Client: A phenylalanine juts from a loop at this site on the target, a tyrosine specific protein phosphatase domain-containing protein from Chloroflexota.

The target sequence is: MEHVYWVWNDLLAGRSGPTRAPWNAQTLYAGGIRAVVSLAQEVNVEDLTAYGILHYRGEFPPLSLFSEGMRKAFIYMALPVWRFIDTQVTAGKPTLVHCFAGQDRTGVILSGYLVTYQGLDPEKAIAQVRAVNPLVMREEGYEATVHLLSPNKLPDPRTLL

The starting minibinder, with 69 residues, is: MKKKKKSEEEKEREERKREHELFMKDLDEEQLELIKELLKKKGDDKEDEKKIDQIDLMMKYFLKFAKKN

Co-folded model of the target and the binder:
Amino acid sequence: MEHVYWVWNDLLAGRSGPTRAPWNAQTLYAGGIRAVVSLAQEVNVEDLTAYGILHYRGEFPPLSLFSEGMRKAFIYMALPVWRFIDTQVTAGKPTLVHCFAGQDRTGVILSGYLVTYQGLDPEKAIAQVRAVNPLVMREEGYEATVHLLSPNKLPDPRTLL
Amino acid sequence: MKKKKKSEEEKEREERKREHELFMKDLDEEQLELIKELLKKKGDDKEDEKKIDQIDLMMKYFLKFAKKN
């Protein structure tokens, strides 16, 4: 499977989106992918569910997270995404996360899952993702967003302040 | 062996769903505060104009997210 980087066993991976780098749904399924999380709107994409792949769409804006408010808003929007990922991973279903480039929004979602559901410190989670894709979270505010999270803890907006 | 109990997992799942719903109920007020904080940083600088556009885009996505919940 081209452009796929595995961040946690054979259960969680990231990738650029199919508009930037086309994929083949049959190849994803044959490679073990059972769920896809799309963080960006994509057009002309195969119906993944027709190939036996669950498809979660949770759109995030393609922008810098230059303020605390933006980083907190991103975390709020990520809550159901992390819940979906954990549901699939704990059921043994390999899950692929993407945005357009597979770097910033994808990097924060992958790192944040490792922190909130798998108990890694933010520094270790970021390092684990960067070990397989060193380009993740270079845009302003994304790495800082991961540092707002606590291991094994679902974020509460009132305490993030 | 005909009967199995899932009450423990069902209770945990219901508790997480309830926590999620409680967090989502606070989003409208938090969104308003986020907007007010971002707007207070508004100035005449051209960097502020680009940041205002990005704030507006984040707001659009955040409000769309809040309506789903």

Consultant: That is the target's Phe66. The binder's third helix runs from it, past Leu63 and Pro61, to a target helix bearing Tyr76 and Met77. All structures and binding effects here are computed, not measured in a laboratory. Each variant is compared with the template, the best design so far.

Client: Binder His20 touches target Pro80 and Arg83, while binder Phe62 covers Ala73, Tyr76 and Met77. Should I worry that H20F+F62L might wreck binding?

Consultant: No, predicted binding is about the same, so the template stays. The pose shifts, Phe20 has no steady contact, and Leu62 keeps Ala73 and Met77. A smaller hydrophobic side chain seems tolerable there.

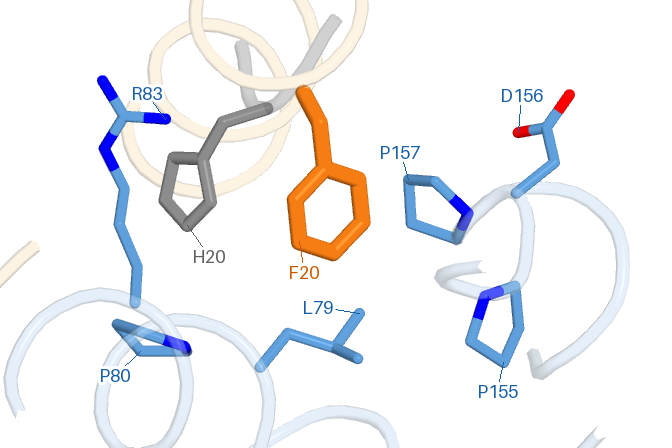
H20F near target Pro80 and Arg83, with the old side chain gray, the new one orange and target residues blue. Here and below, any dashes link polar atoms that lie close in one sampled model; the text goes by what most predictions agree on, which may be fewer bonds.

Client: Binder Leu38 has no steady contact, and Leu57 rests on target Pro61 and Leu63. Is L38F+L57F favourable or unfavourable?

Consultant: Strongly unfavourable in the prediction, with no reliable pose. Either ring may be too bulky.

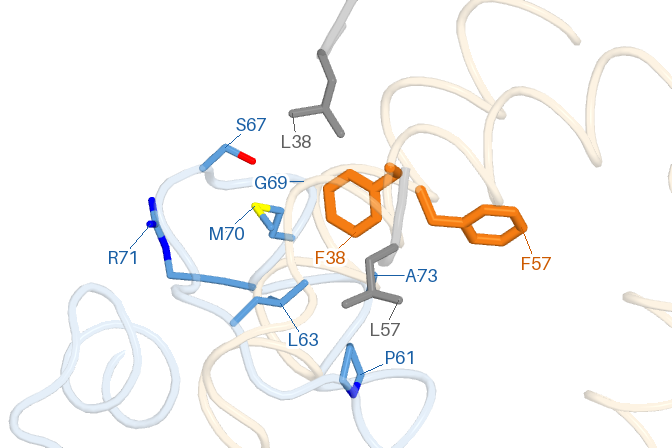
L38F+L57F with target Pro61, Leu63, Gly69 and Met70.

Client: Binder Phe23 lies against target Asp156 and Pro157, while Leu34 has no regular partner. F23M+L34K would impair recognition. True?

Consultant: Not true; predicted recognition stays steady. Met23 keeps both partners and Lys34 reaches target Leu161, but the added contact brings no clear gain.

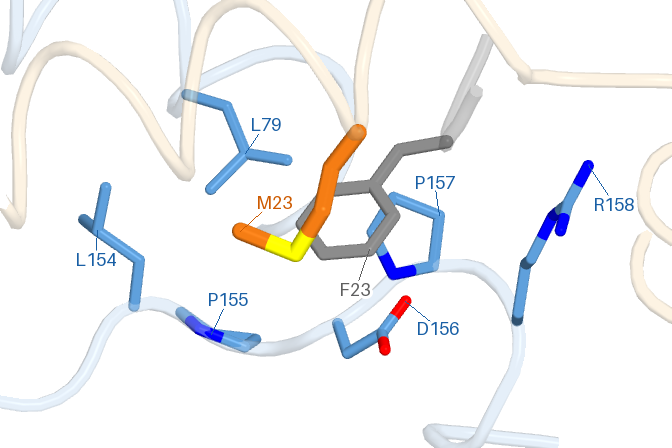
F23M beside target Asp156 and Pro157.

Client: Binder Tyr61 lies along target Glu59, Phe60 and Pro61, and Phe62 meets the target helix. Is Y61W+F62R better, worse or the same?

Consultant: Far worse, as modelled, and no dependable pose emerges. Arginine probably puts charge on a hydrophobic patch, though tryptophan's bulk could also matter.

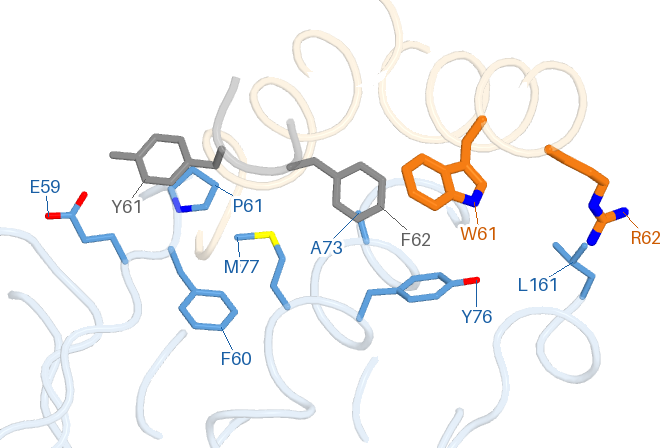
Y61W+F62R with target Glu59, Pro61, Tyr76 and Met77.

Client: Binder Arg13 has no steady contact, and Asp26 grazes target Arg158. Does R13H+D26Q compromise recognition?

Consultant: Yes, predicted recognition suffers severely, and the placement becomes uncertain. Such sparse contacts don't explain it.

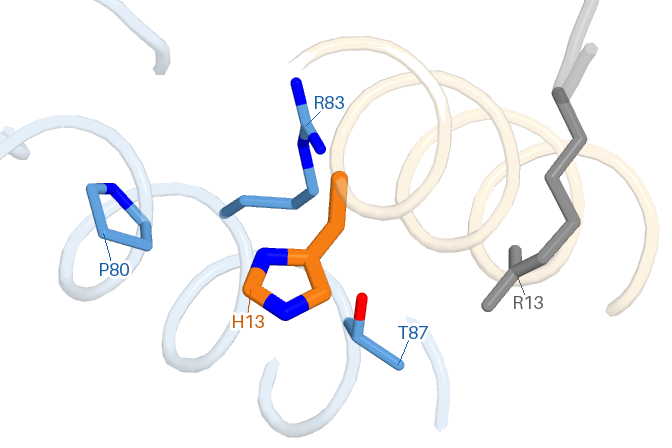
R13H with target Pro80, Arg83 and Thr87.

Client: Should I worry about F23D+L27V? Binder Phe23 meets target Asp156 and Pro157, and Leu27 leans on target Tyr76.

Consultant: Yes, binding is predicted to worsen greatly, with no settled pose. The new aspartate may repel Asp156, or valine may fall short of Tyr76.

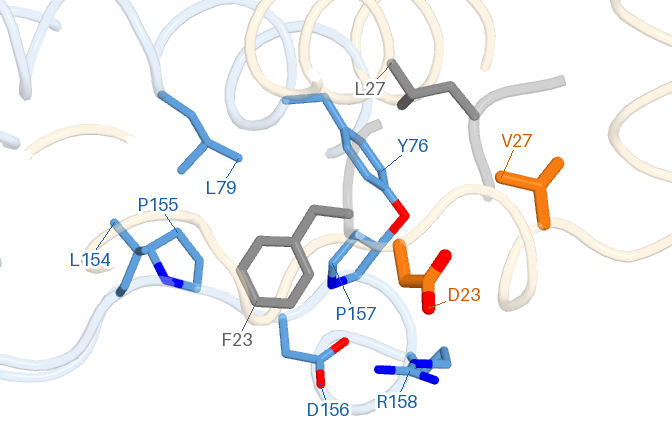
F23D+L27V with target Tyr76, Asp156 and Pro157.

Client: Binder Gln54 touches target Leu63 and Phe66, and Tyr61 lines the same loop. Is Q54R+Y61E favourable or unfavourable?

Consultant: Very unfavourable, by prediction, and the binder has no clear placement. Glutamate removes a ring and brings negative charge near target Glu59, a plausible cause, though Arg54 may contribute.

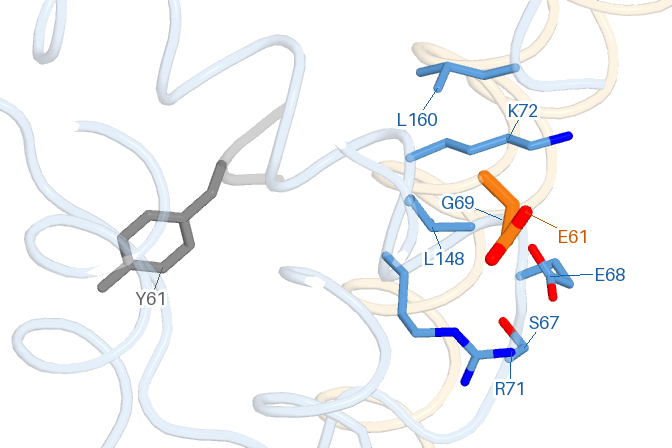
Y61E, with target Ser67, Glu68 and Lys72 drawn.

Client: F23H, at the binder position touching target Asp156 and Pro157, would impair recognition. True?

Consultant: Not true; modelled recognition holds. His23 keeps only Asp156, which suggests its contact with Pro157 is dispensable.

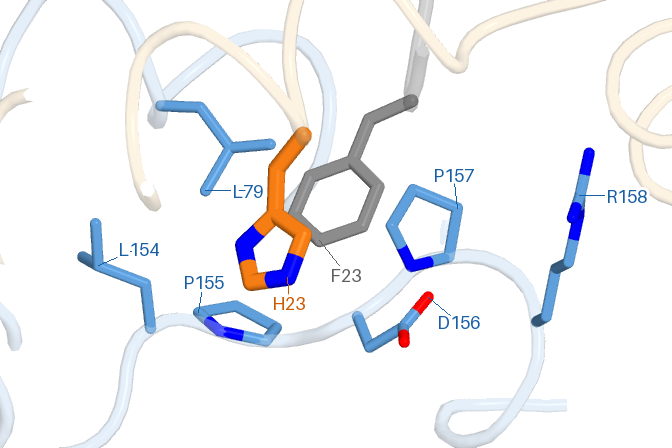
F23H beside target Asp156 and Pro157.

Client: F23M+L34Q changes that same binder phenylalanine and the unengaged Leu34. Better, worse or the same?

Consultant: Far worse in the prediction, without a trustworthy pose. F23M+L34K is neutral, so the difference lies at position 34. Perhaps lysine's longer hydrocarbon stretch substitutes for leucine better than glutamine does.

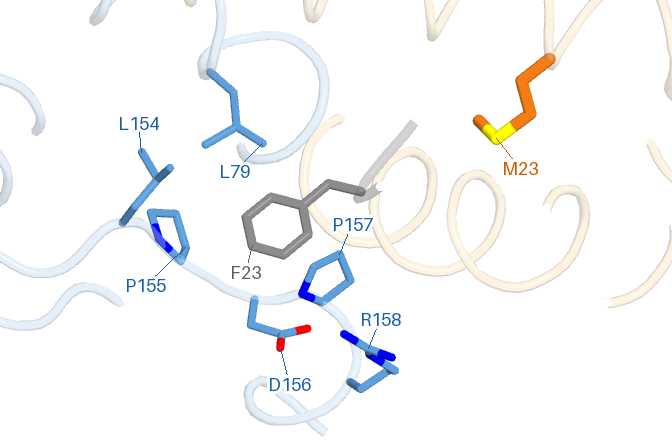
F23M with target Asp156, Pro157 and Arg158.

Client: Binder Phe62 and Phe65 share target Tyr76 and Met77, and Phe65 also reaches Pro80. Does F62Y+F65N compromise recognition?

Consultant: Yes, recognition is predicted to decline, and the new contacts are uncertain. Both replacements add polarity where the target seems to prefer hydrophobic cover.

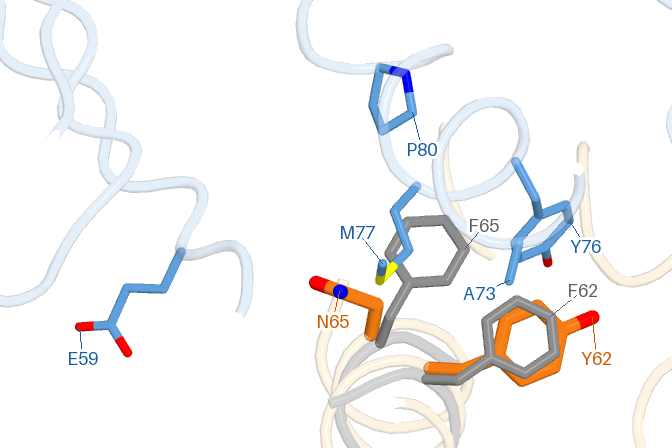
F62Y+F65N with target Tyr76, Met77 and Pro80.

Client: Binder Met58 nestles among target Pro61, Leu63, Met70 and Ala73, sharing that alanine with Phe62. Should M58L+F62R worry me?

Consultant: Yes, expected binding falls sharply, with no convincing pose. Both variants containing Arg62 fare badly, which casts suspicion on the charge, but branched leucine might also fit poorly in methionine's place.

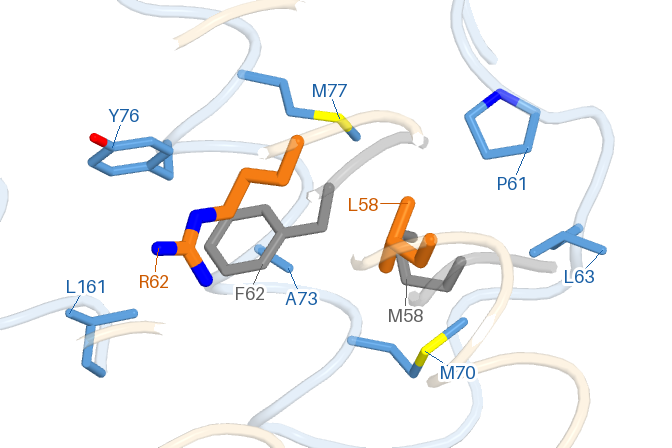
M58L+F62R with target Leu63, Met70, Ala73 and Met77.

Client: Is F23M+L57K favourable or unfavourable? Binder Phe23 touches target Asp156 and Pro157, and binder Leu57 touches Pro61 and Leu63.

Consultant: Neither; it is predicted to be neutral. Met23 keeps Pro157 and Lys57 keeps Leu63. Position 57 may be exposed enough for lysine's charge to reach water.

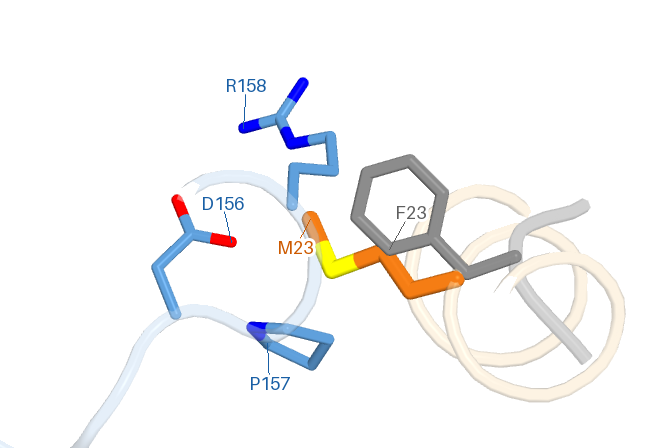
F23M near target Asp156, Pro157 and Arg158.

Client: Binder Arg16 has no lasting contact with the target. R16Y would impair recognition. True?

Consultant: True, predicted recognition is badly impaired and the pose is unresolved. The contacts offer no explanation.

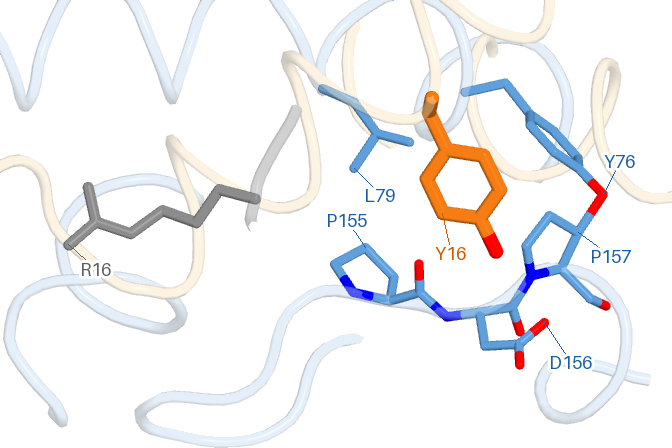
R16Y with target Tyr76, Leu79 and Pro155.

Client: Binder Asp26 brushes target Arg158, and Tyr61 covers target Glu59 through Pro61. Is D26E+Y61R better, worse or the same?

Consultant: Much worse, as computed, with no reliable placement. Every variant replacing Tyr61 loses, suggesting that its ring suits this loop, although each carries a second replacement.

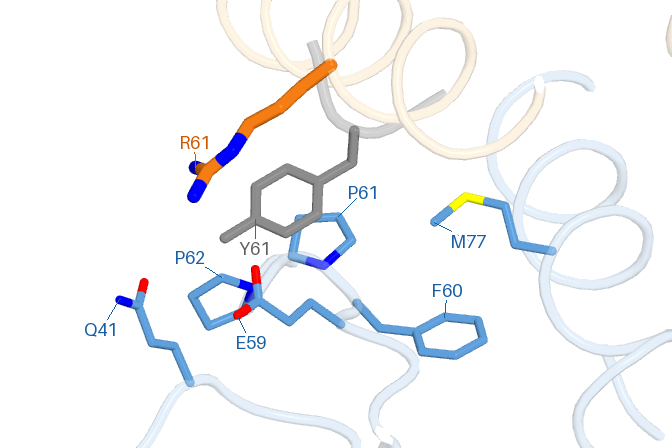
Y61R with target Glu59, Phe60 and Pro61.

Client: Does R13E+H20F compromise recognition? Binder Arg13 lacks a steady partner, and His20 touches target Pro80 and Arg83.

Consultant: No, predicted recognition improves, and this becomes the template. Neither new residue holds the target, but the pose shifts. In the binder's second helix, Glu30 gains target Pro157 and Arg158, and Glu33 gains Leu161. Binder Phe23 lets go of Asp156, and Leu27 of Tyr76. The gain may come from this repositioning, and neither replacement can take sole credit.

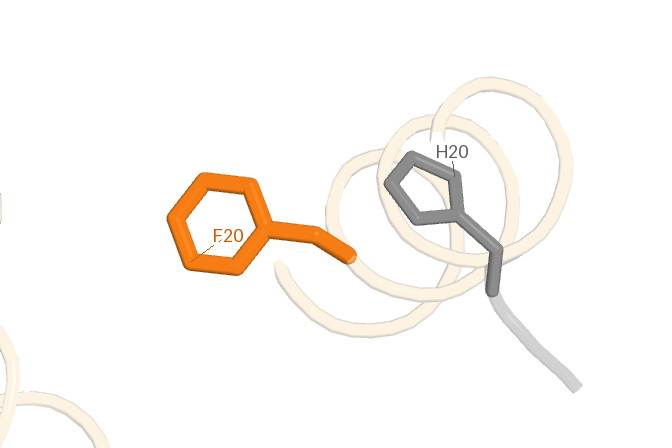
H20F, with no target residue close enough to be drawn.

Client: Binder Gln31 now touches target Tyr76. Binder Glu37 sits near Glu68, hydrogen-bonds to the Gly69 backbone and forms a salt bridge with Lys72. Should I worry about Q31K+E37D?

Consultant: Yes, modelled binding is far weaker, with no clear pose. Aspartate keeps the charge but may be too short for those bonds, and Lys31 could also be responsible.

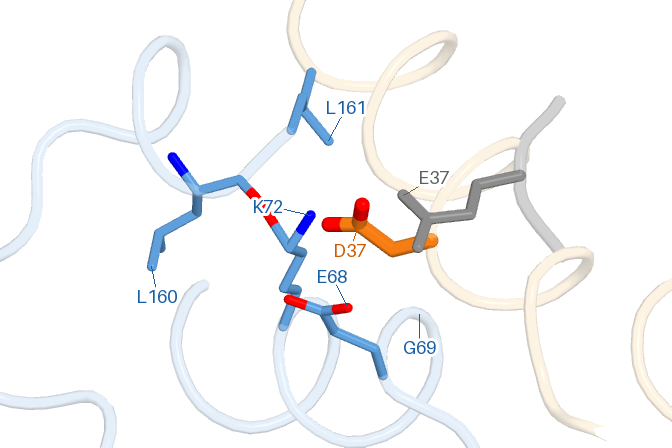
E37D with target Glu68, Gly69 and Lys72.

Client: Binder Glu30 rests on target Pro157 and Arg158, and Asp45 skims target Phe66. Is E30Q+D45P favourable or unfavourable?

Consultant: Heavily unfavourable in the prediction, leaving the pose in doubt. Proline may distort the second helix, and glutamine removes a negative charge near Arg158.

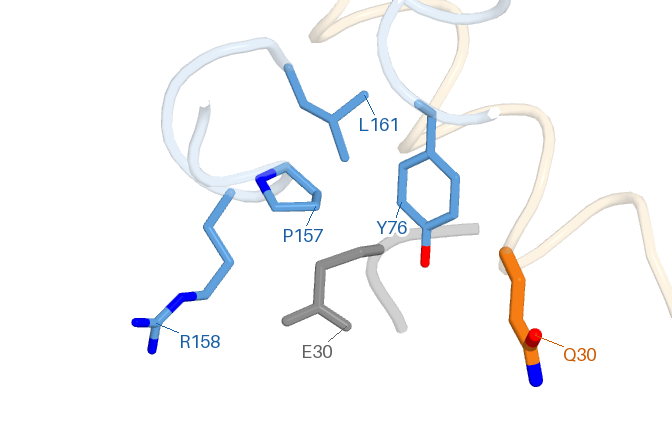
E30Q with target Pro157 and Arg158.

Client: Binder Met24 has no steady target contact in this template. M24F would impair recognition. True?

Consultant: Not true; recognition is predicted to improve, and the replacement joins the template. Phe24 has no steady contact either, but binder Asp28 gains a hydrogen bond to target Tyr76. The ring may act indirectly, by adjusting the binder's own packing.

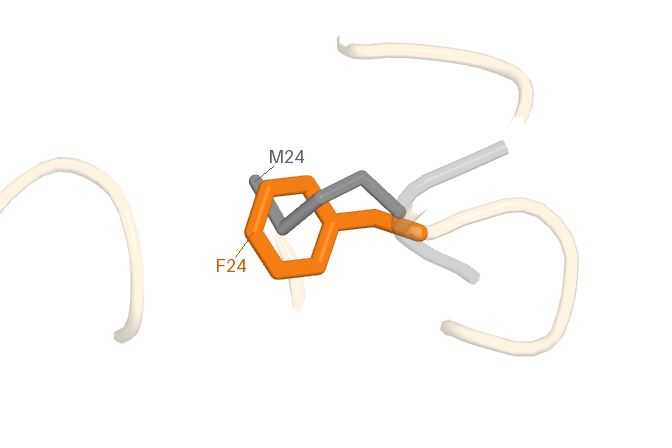
M24F, with no target residue near enough to appear.

Client: Binder Phe23 now lacks a steady partner, and Lys51 lies on target Phe66. Is F23H+K51R better, worse or the same?

Consultant: Better, as predicted, so both replacements are kept. His23 stays unengaged and Arg51 retains Phe66. Arginine's flat, charged group may suit that ring. F23H alone is neutral in the starting design, which points toward Arg51, but the template has since changed.

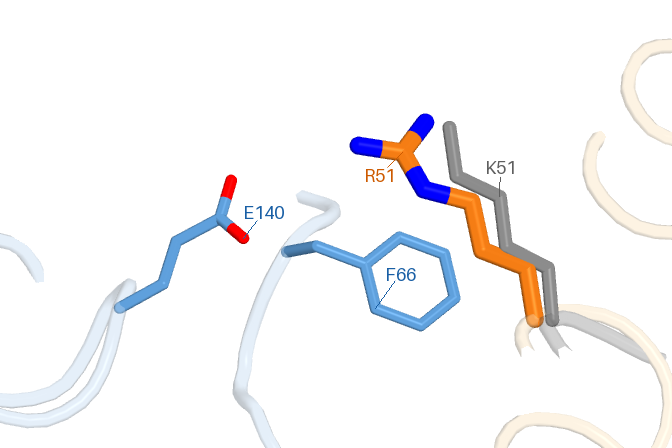
K51R with target Phe66 and Glu140.

Client: Which design is best overall?

Consultant: The one carrying R13E+H20F+F23H+M24F+K51R. It is predicted to bind far better than the start, with a confidently modelled interface.

Its sequence is: MKKKKKSEEEKEEEERKREFELHFKDLDEEQLELIKELLKKKGDDKEDEKRIDQIDLMMKYFLKFAKKN

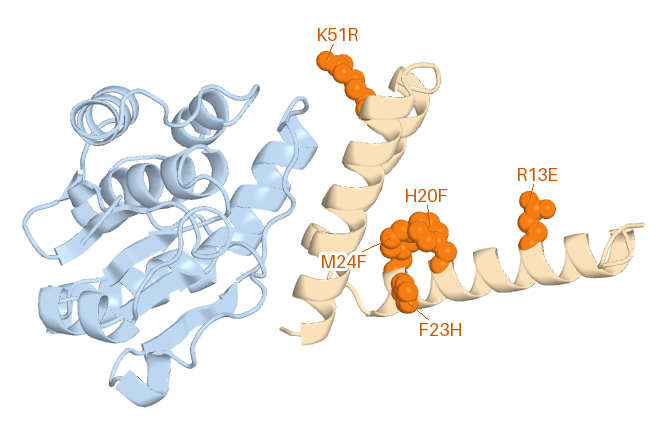
The whole final complex, with the target pale blue, the binder pale orange and side chains that differ from the start as orange spheres.

Client: What does this target want from a binder?

Consultant: The predictions favour a largely hydrophobic face on the third helix. Binder Arg51, Gln54 and Ile55 gather around target Phe66, while Leu57 and flexible Met58 cover target Pro61 and Leu63. Aromatic Tyr61 lines the target loop from Glu59 to Pro61, and Phe62 and Phe65 cover target Tyr76 and Met77.

On the second helix, they favour binder Leu34 and Leu38 around target Gly69, and a glutamate at 37 long enough to reach target Lys72. Binder Glu30, Gln31 and Lys41 add contacts with Pro157, Tyr76 and Phe66, respectively. The first helix ends up without steady contacts, yet seems to matter indirectly.

Mostly on the evidence of paired replacements, the predictions argue against charge at binder positions 61 and 62, a small polar residue at 65, extra bulk at 38 and 57 together, a shorter acid at 37 and proline at 45.